The target is a bacterial DNA-binding response regulator, possibly a single domain of the full protein.

Target sequence: MEKKKILVVEDTPELVYQYKIRLNAAGFEVHTAADGNKGLEMARSIYPDLILLDLMLPEVDGYRICRFIKFDKEFEHIPIIIVTARSLESDTELAMEAGADAYYVKPVNWQELLINMNDLISANERNTTKKQAESNKQG

Starting minibinder sequence: SRKLRRIRRIVRIYRRVKRRARRRFEREVRDYPGELDGEEFEELADHYRRRLRRIRRFFRFLLRRELRQ

This is the structural model for those sequences.
């Protein structure tokens, strides 16, 4: 029985506590980082199955963290969901350019977030274990 | 309408981000050090296709969110 690892990069203690309770109850192994630099270090060391990333982190541009992971061939497959308190119009383009897989404005709809997390993890599993369907559809 | 205007903006962003991804891929091919042939070209192309898939998935996420309002 192998639990999926979730890395939560969030500096608000109350939210970290809520993430831990809800994600553990959903059967995930939860790891947390309170700043972007530690988040990046942990992403590379624990190799999570998905990252929840807050943009409003002290001293570090959250999109920079997303780009560092998504532009690294070894880690680019890891899904990243951005969770932020504000959704500015510029954030749509910035998130898309940085390679984010989704984003949610706080407070999150927990059920919707969990469904999308499971969908992204499942899609990533199929890519890494079964790579037979190379371009069976032509573009 | 306000919804239609937001959808049009999302489409414009999608096209712009795809164009940048394509230009990045073209630079990687152009500036590749050494010989770029079959297997190595396919590695670059696979990376580009994965990036396009992420862009498309996020675009669909944005559209789905707008249509539910």
């Amino acid at each position: 029985m192998e639990k999926k690892k979730i890395l939560v990069v969030e500096d608000t203690p109350e939210l970290v506590y809520q993430y831990k309770i809800r994600l553990n109850a959903a059967g995930f192994e939860v790891h947390t980082a309170a700043d972007g630099n530690k988040g990046l270090e942990m992403a590379r060391s624990i190799y999570p199955d998905l990252i929840l990333l807050d943009l409003m982190l002290p001293e570090v541009d959250g999109y920079r963290i997303c780009r560092f992971i998504k532009f690294d061939k070894e880690f680019e497959h890891i899904p990243i969901i951005i969770v932020t308190a504000r959704s500015l119009e510029s954030d749509t383009e910035l998130a898309m350019e940085a390679g984010a897989d989704a984003y949610y404005v706080k407070p999150v709809n927990w059920q919707e977030l969990l469904i999308n997390m499971n969908d992204l993890i499942s899609a990533n599993e199929r890519n890494t274990t079964k790579k037979q369907a190379e371009s069976n559809k032509q573009g | 309408s306000r919804k239609l205007r937001r959808i049009r903006r999302i489409v414009r962003i999608y096209r712009r981000v795809k164009r940048r991804a394509r230009r990045r891929f073209e630079r990687e091919v152009r500036d590749y050090p050494g010989e770029l042939d079959g297997e190595e070209f396919e590695e670059l192309a696979d990376h580009y296709r994965r990036r396009l898939r992420r862009i498309r998935r996020f675009f669909r996420f944005l559209l789905r969110r707008e249509l539910r309002q």

Every structure and outcome here reflects how a prediction model sees the interface, and none comes from a laboratory measurement.

## Trial 1: I13M and R65Q

Substituting I13M in the binder's first helix and R65Q in its second gives a predicted gain. I13 lies against target T92, E93 and M96, and the longer, flexible methionine keeps these contacts while also reaching E89. Binder position 65 only trades a glancing contact with target Y103 for one with Y104, and binder F58 newly meets target T92. Closer packing around M13 is a plausible cause, though neither substitution is tested alone. Both are carried forward.

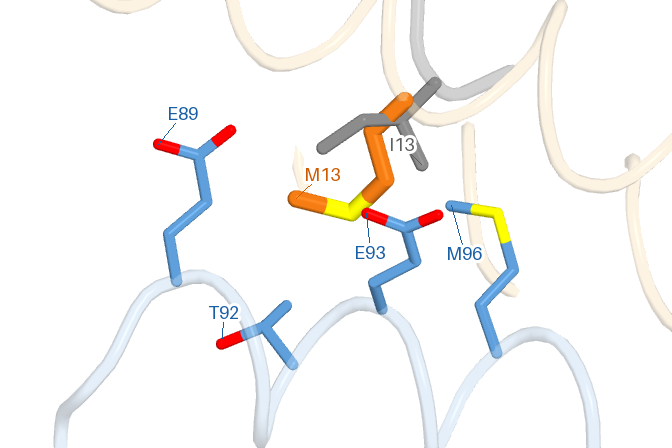
I13M beside target E89, T92, E93 and M96, with the old side chain in gray, the new one in orange and target residues in blue. In every panel, a dashed line is a polar contact in that particular model; the text counts only contacts that most of the models share.

## Trial 2: H47A

H47A, in the second helix, scores level with the running best. The histidine only grazes target F71 and E76, and alanine makes no lasting contact, so the ring appears to contribute little. The substitution is not kept.

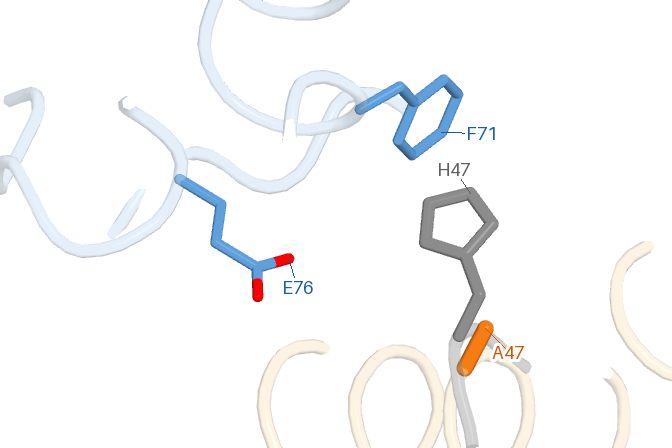
H47A with target F71 and E76.

## Trial 3: F41L

With F41L, the design is more likely to bind, by the model. Neither side chain at this second-helix position holds a contact with the target, and elsewhere binder R24 loses its contact with target F71. The contacts do not explain the gain, which might arise within the binder's own fold. This design becomes the running best.

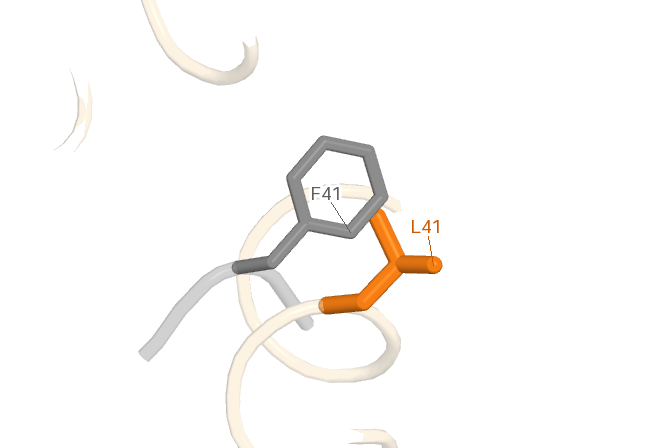
F41L, with no target residue near enough to be drawn.

## Trial 4: M13I, H47R and F61R

Combining M13I, H47R and F61R causes a large predicted loss, and the model can no longer place the binder reliably. M13I restores the starting residue, while H47R changes a position with no stable target contact. F61R puts a charged side chain in place of a ring that rests on target A102, Y103 and Y104. Losing that aromatic packing is a reasonable suspect, but the effects cannot be separated. None is kept.

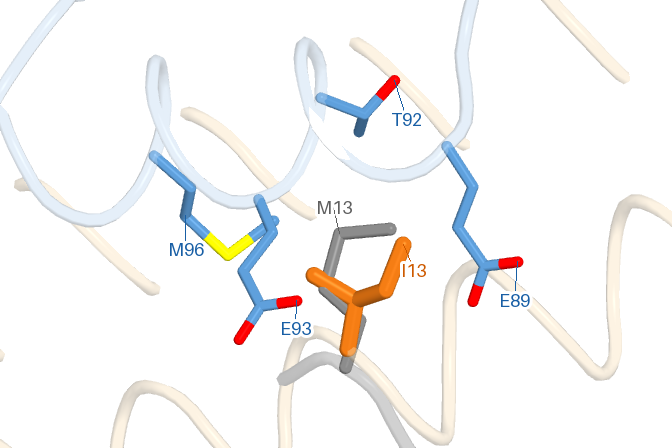
M13I with target E89, T92, E93 and M96.

## Trial 5: R16Q

Predicted binding is weaker with R16Q. On the first helix, R16 forms a salt bridge with target E93, which the shorter, neutral glutamine merely brushes. Binder M13 also loses its contact with target E89. This acidic stretch of the target seems to favor a long, positively charged partner, and R16 stays.

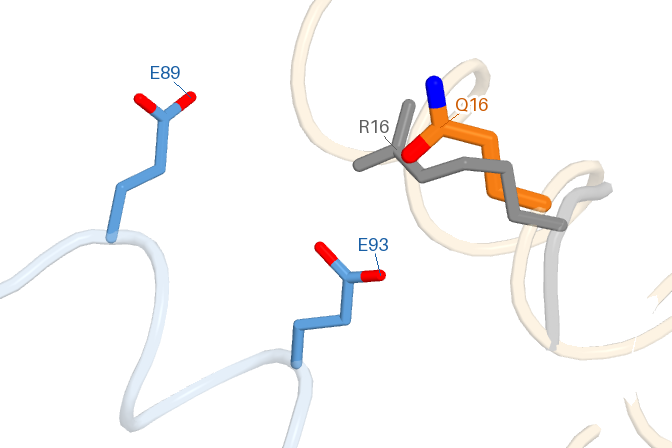
R16Q with target E89 and E93.

## Trial 6: V17E and F58V

The pair V17E and F58V scores far below the running best, leaving the binder's position uncertain. V17 sits against target E93, M96 and E97, where a glutamate would bring negative charge between acidic residues. F58 occupies a largely nonpolar site formed by target T92, A95, M96 and A100 through Y103, which valine is probably too small to fill. Either substitution could account for the loss, and both are dropped.

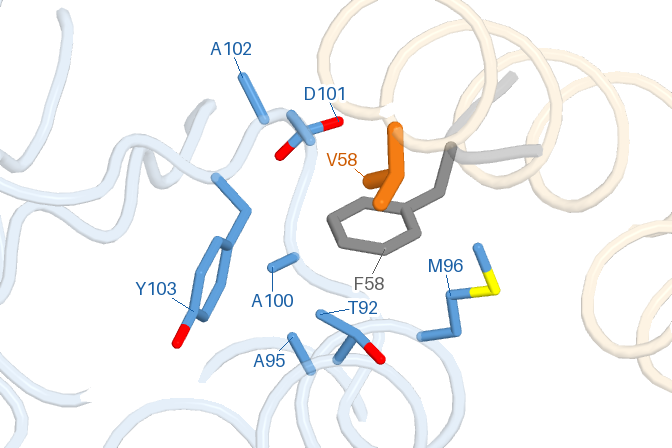
F58V with target T92, A95, M96, A100, D101, A102 and Y103.

## Trial 7: R57M and R68Y

R57M and R68Y together leave predicted binding essentially unchanged. These second-helix arginines form salt bridges with target D101 and E112, respectively, and neither replacement holds a target contact. The bridges appear dispensable, perhaps because water competes well for such charges. The running best is retained.

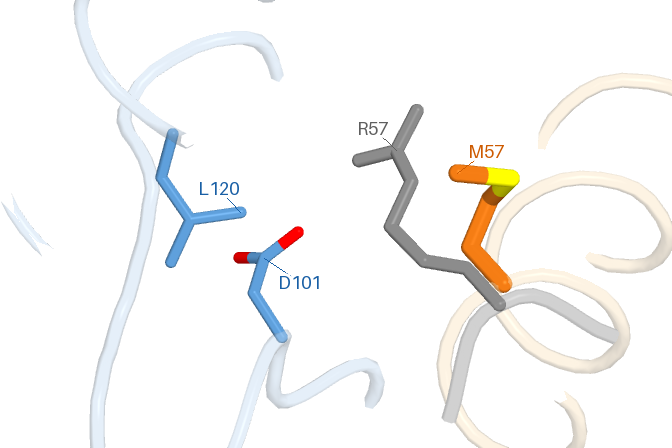
R57M with target D101 and L120.

## Trial 8: R68N

R68N alone makes no appreciable difference to the score. Near the binder's C-terminus, the short, neutral asparagine gives up the salt bridge to target E112 and adds no other contact. This supports the inference that the bridge matters little. The substitution is not adopted.

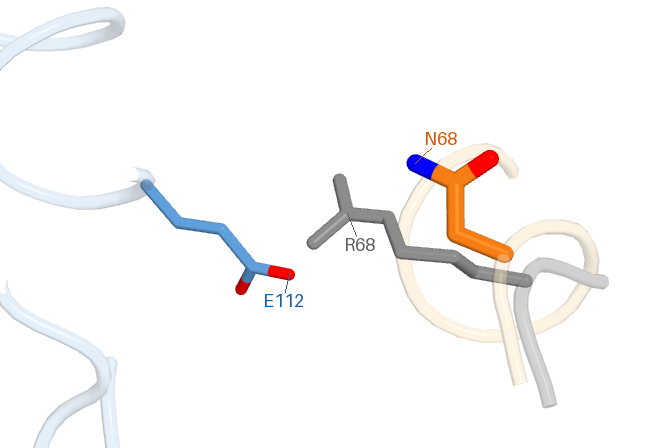
R68N with target E112.

## Trial 9: E43F, F58L and F61Y

A design carrying E43F, F58L and F61Y is far inferior by the score and has no dependable binding geometry. E43F removes the charge that pairs with target K73. F58L replaces the flat ring beside target A95 and M96 with a smaller, branched group, and F61Y adds a hydroxyl to the ring lying on target A102 through Y104. All of these disturb existing contacts, so no single one can be blamed. They are discarded.

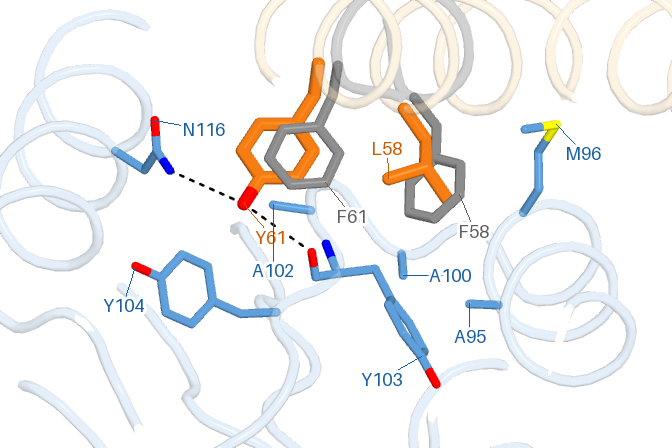
F58L and F61Y with target A95, M96, A100, A102, Y103, Y104 and N116.

## Trial 10: F58Y

F58Y makes the design much less likely to bind, by the model, which finds no convincing placement for it. Tyrosine differs from phenylalanine only by a hydroxyl. The site around target A95, M96 and A102 may lack room for that group, or a hydrogen-bond partner to offset its burial. Being aromatic is evidently not enough, and F58 remains.

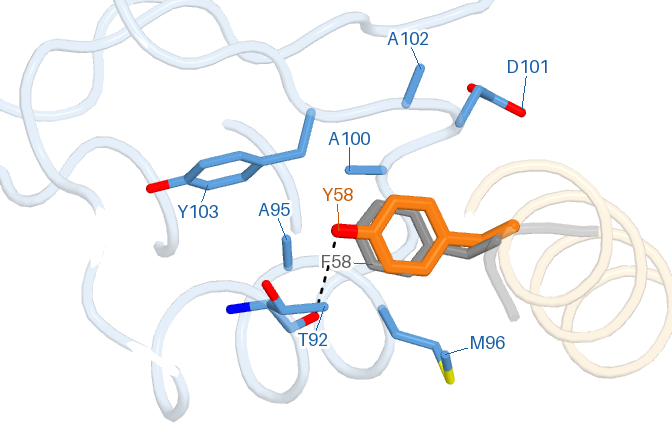
F58Y with target T92, A95, M96, A100, D101, A102 and Y103.

## Trial 11: R57F

With R57F, the design scores about even with the running best. The salt bridge to target D101 gives way to a ring resting against D101 and L120. New packing might offset the lost charge pair, but methionine was also tolerated without either, so position 57 more likely just has little influence. R57 stays.

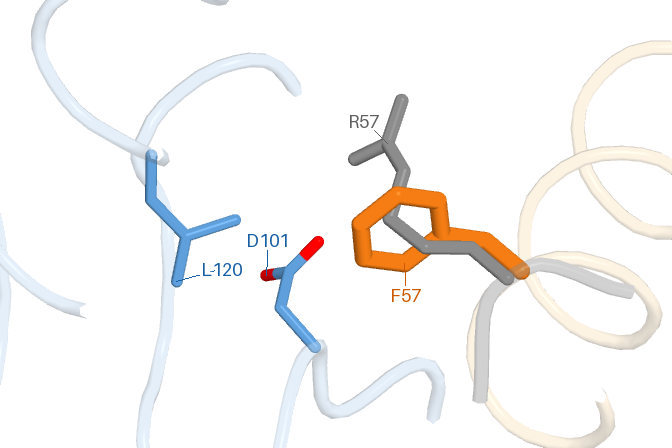
R57F with target D101 and L120.

## Trial 12: I55R, F61R and L63I

Predicted binding is much weaker with I55R, F61R and L63I, and the model cannot settle on a bound arrangement. I55 contacts target M96 and F61 covers target A102 through Y104, so the arginines bring charge to places that had nonpolar packing. L63 has no regular target contact. F61R also featured in the loss in trial 4, which adds suspicion without isolating it. None is carried forward.

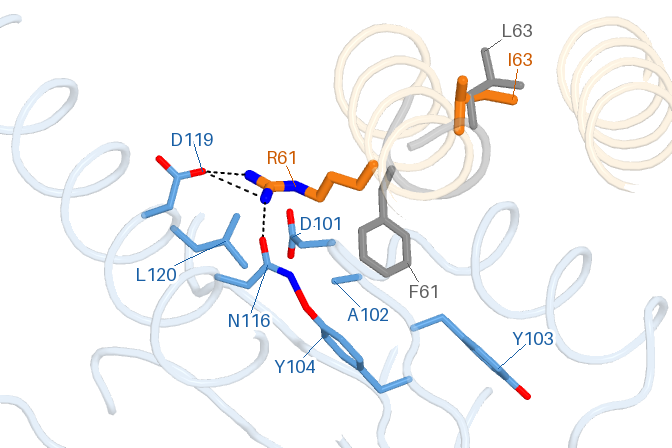
F61R and L63I with target D101, A102, Y103, Y104, N116, D119 and L120.

## Trial 13: R6K, R24M and H47A

Together, R6K and R24M in the first helix and H47A in the second score above the running best. None of these positions keeps a target contact before or after, so the contacts offer no explanation. H47A was neutral in an earlier background, which hints at the other substitutions or the combination but credits no single one. All three enter the running best.

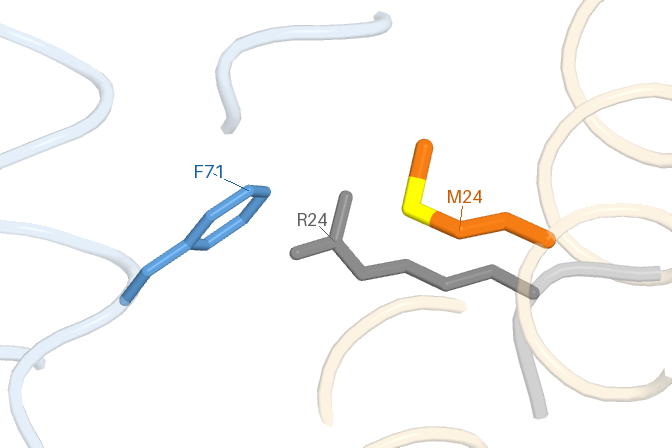
R24M with target F71.

## Trial 14: F58V

On its own, F58V produces a large predicted loss, with no trustworthy model of the complex. Valine is hydrophobic but probably cannot span the site from target T92 and M96 across to Y103 as the ring does. This substitution could therefore explain trial 6 by itself, leaving the effect of V17E unknown. It is not kept.

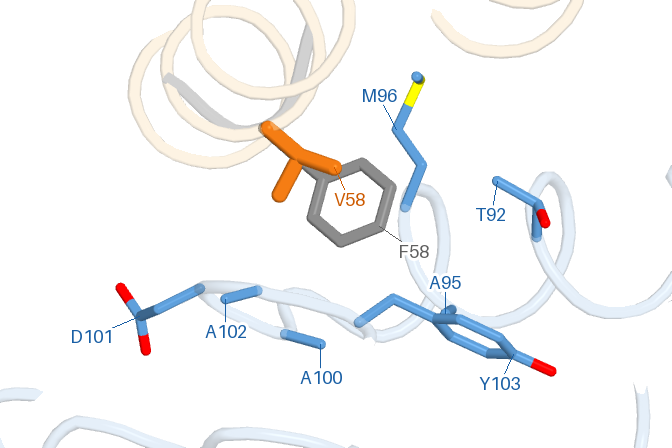
F58V, laid onto the earlier design's pose, with target T92, A95, M96, A100, D101, A102 and Y103.

## Trial 15: F58H and F59D

F58H with F59D is greatly inferior by the score. Histidine stays against target A95, M96 and A100 through A102 and hydrogen-bonds to the A100 backbone, but it loses T92 and Y103. D59, like F59, only skims target M96, though it now brings a charge near that nonpolar residue. Binder M13 also loses target E89 and M96. The new hydrogen bond apparently cannot make up for the reduced packing, although each substitution's share is unknown. Both are dropped.

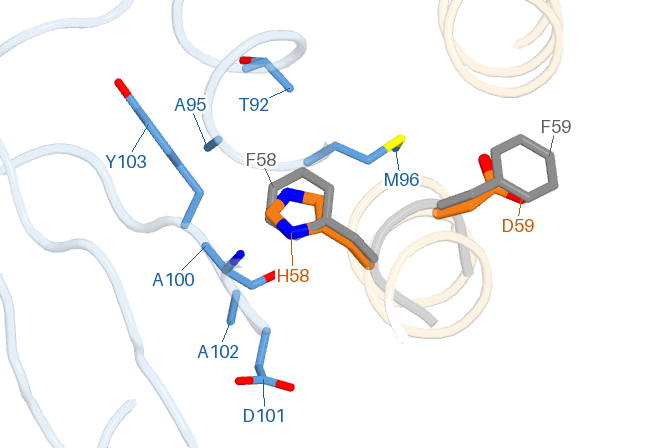
F58H and F59D with target T92, A95, M96, A100, D101, A102 and Y103.

## Trial 16: L62F

L62F lowers the likelihood of binding, by the model. Leucine and phenylalanine both lie against target T92 from the second helix, so the contacts alone do not explain the loss. The larger, stiffer ring may fit less well one turn from binder F58. Leucine is retained.

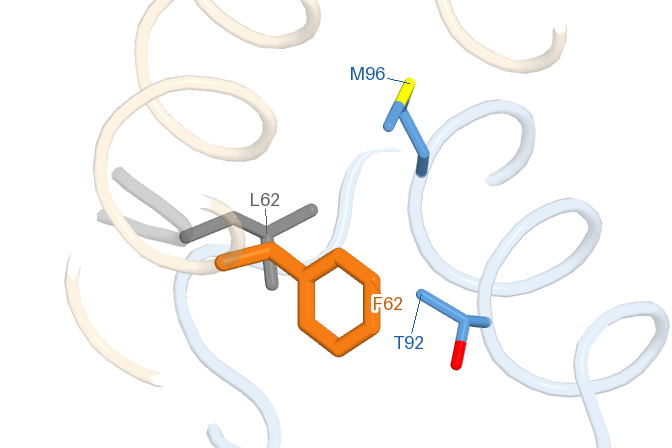
L62F with target T92 and M96.

## Trial 17: F58E

F58E scores well below the running best, a large loss that leaves the binding mode unresolved. Glutamate removes the ring and would put a negative charge in a mostly nonpolar site, close to target D101. As with the other replacements, the site seems to need both phenylalanine's shape and its lack of polarity. F58 stays.

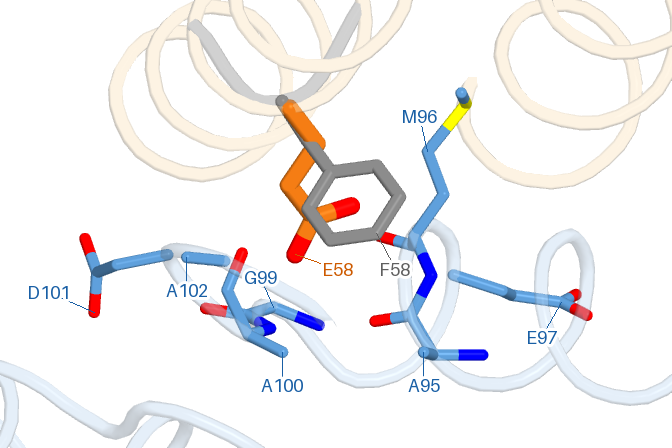
F58E, laid onto the earlier design's pose, with target A95, M96, E97, G99, A100, D101 and A102.

## Trial 18: Y32N

Y32N is superior to the running best by the score. It sits in the loop between the binder's helices, and neither residue makes a sustained target contact. Asparagine often suits turns and might favor this loop's shape, but the contacts give no evidence of the cause. The substitution is kept.

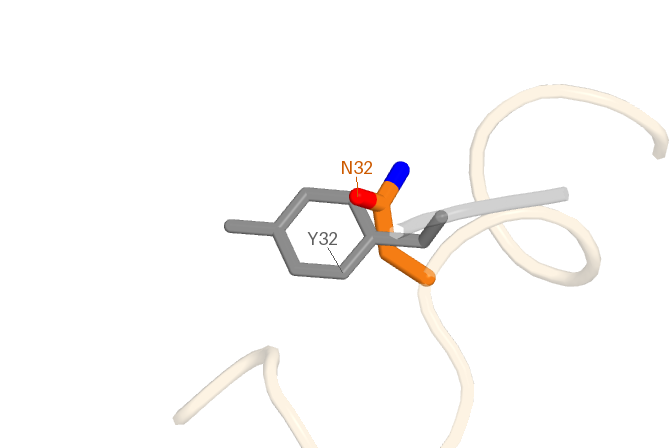
Y32N, with no target residue close enough to be drawn.

## The final design

The best design overall comes from trial 18 and carries R6K, I13M, R24M, Y32N, F41L, H47A and R65Q. It scores far above the starting design, and its interface is predicted with confidence.

Final sequence: SRKLRKIRRIVRMYRRVKRRARRMFEREVRDNPGELDGEELEELADAYRRRLRRIRRFFRFLLRQELRQ

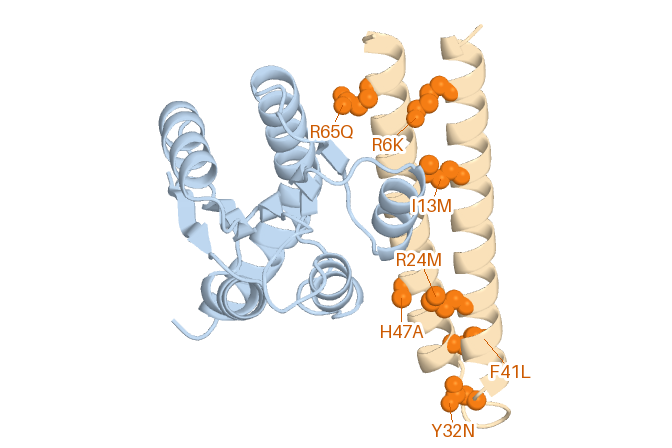
The whole final complex, with the target in pale blue, the binder in pale orange and side chains that differ from the start as orange spheres.

## What this target wants

The predictions favor a nonpolar core centered on binder F58, set between the target helix bearing T92, A95 and M96 and the segment from A100 to Y103. Valine, tyrosine and glutamate each cause a large predicted loss there alone, as do leucine and histidine in combinations. Around it, binder M13, V17 and I55 cover target M96, L62 meets T92, and F61 lies on A102 through Y104. Leucine is preferred to phenylalanine at 62. Keeping V17, I55 and F61 is prudent, though they were only changed alongside other residues.

Positive charge suits the target's acidic E89, E93 and E97, which pair with binder R9, R16 and R20. Only R16 was tested, and glutamine there weakens predicted binding. By contrast, binder positions 57 and 68 give up their salt bridges at no evident cost. Binder E43, R50, R51 and R54 meet the target's K70 to E76 region, but their individual importance is unknown.

Several gains come from positions without lasting target contacts, including 32 and 41, so the rest of the binder is worth varying. The predictions argue most clearly against altering F58, neutralizing R16 or enlarging L62, and more tentatively against placing charge in the surrounding nonpolar contacts.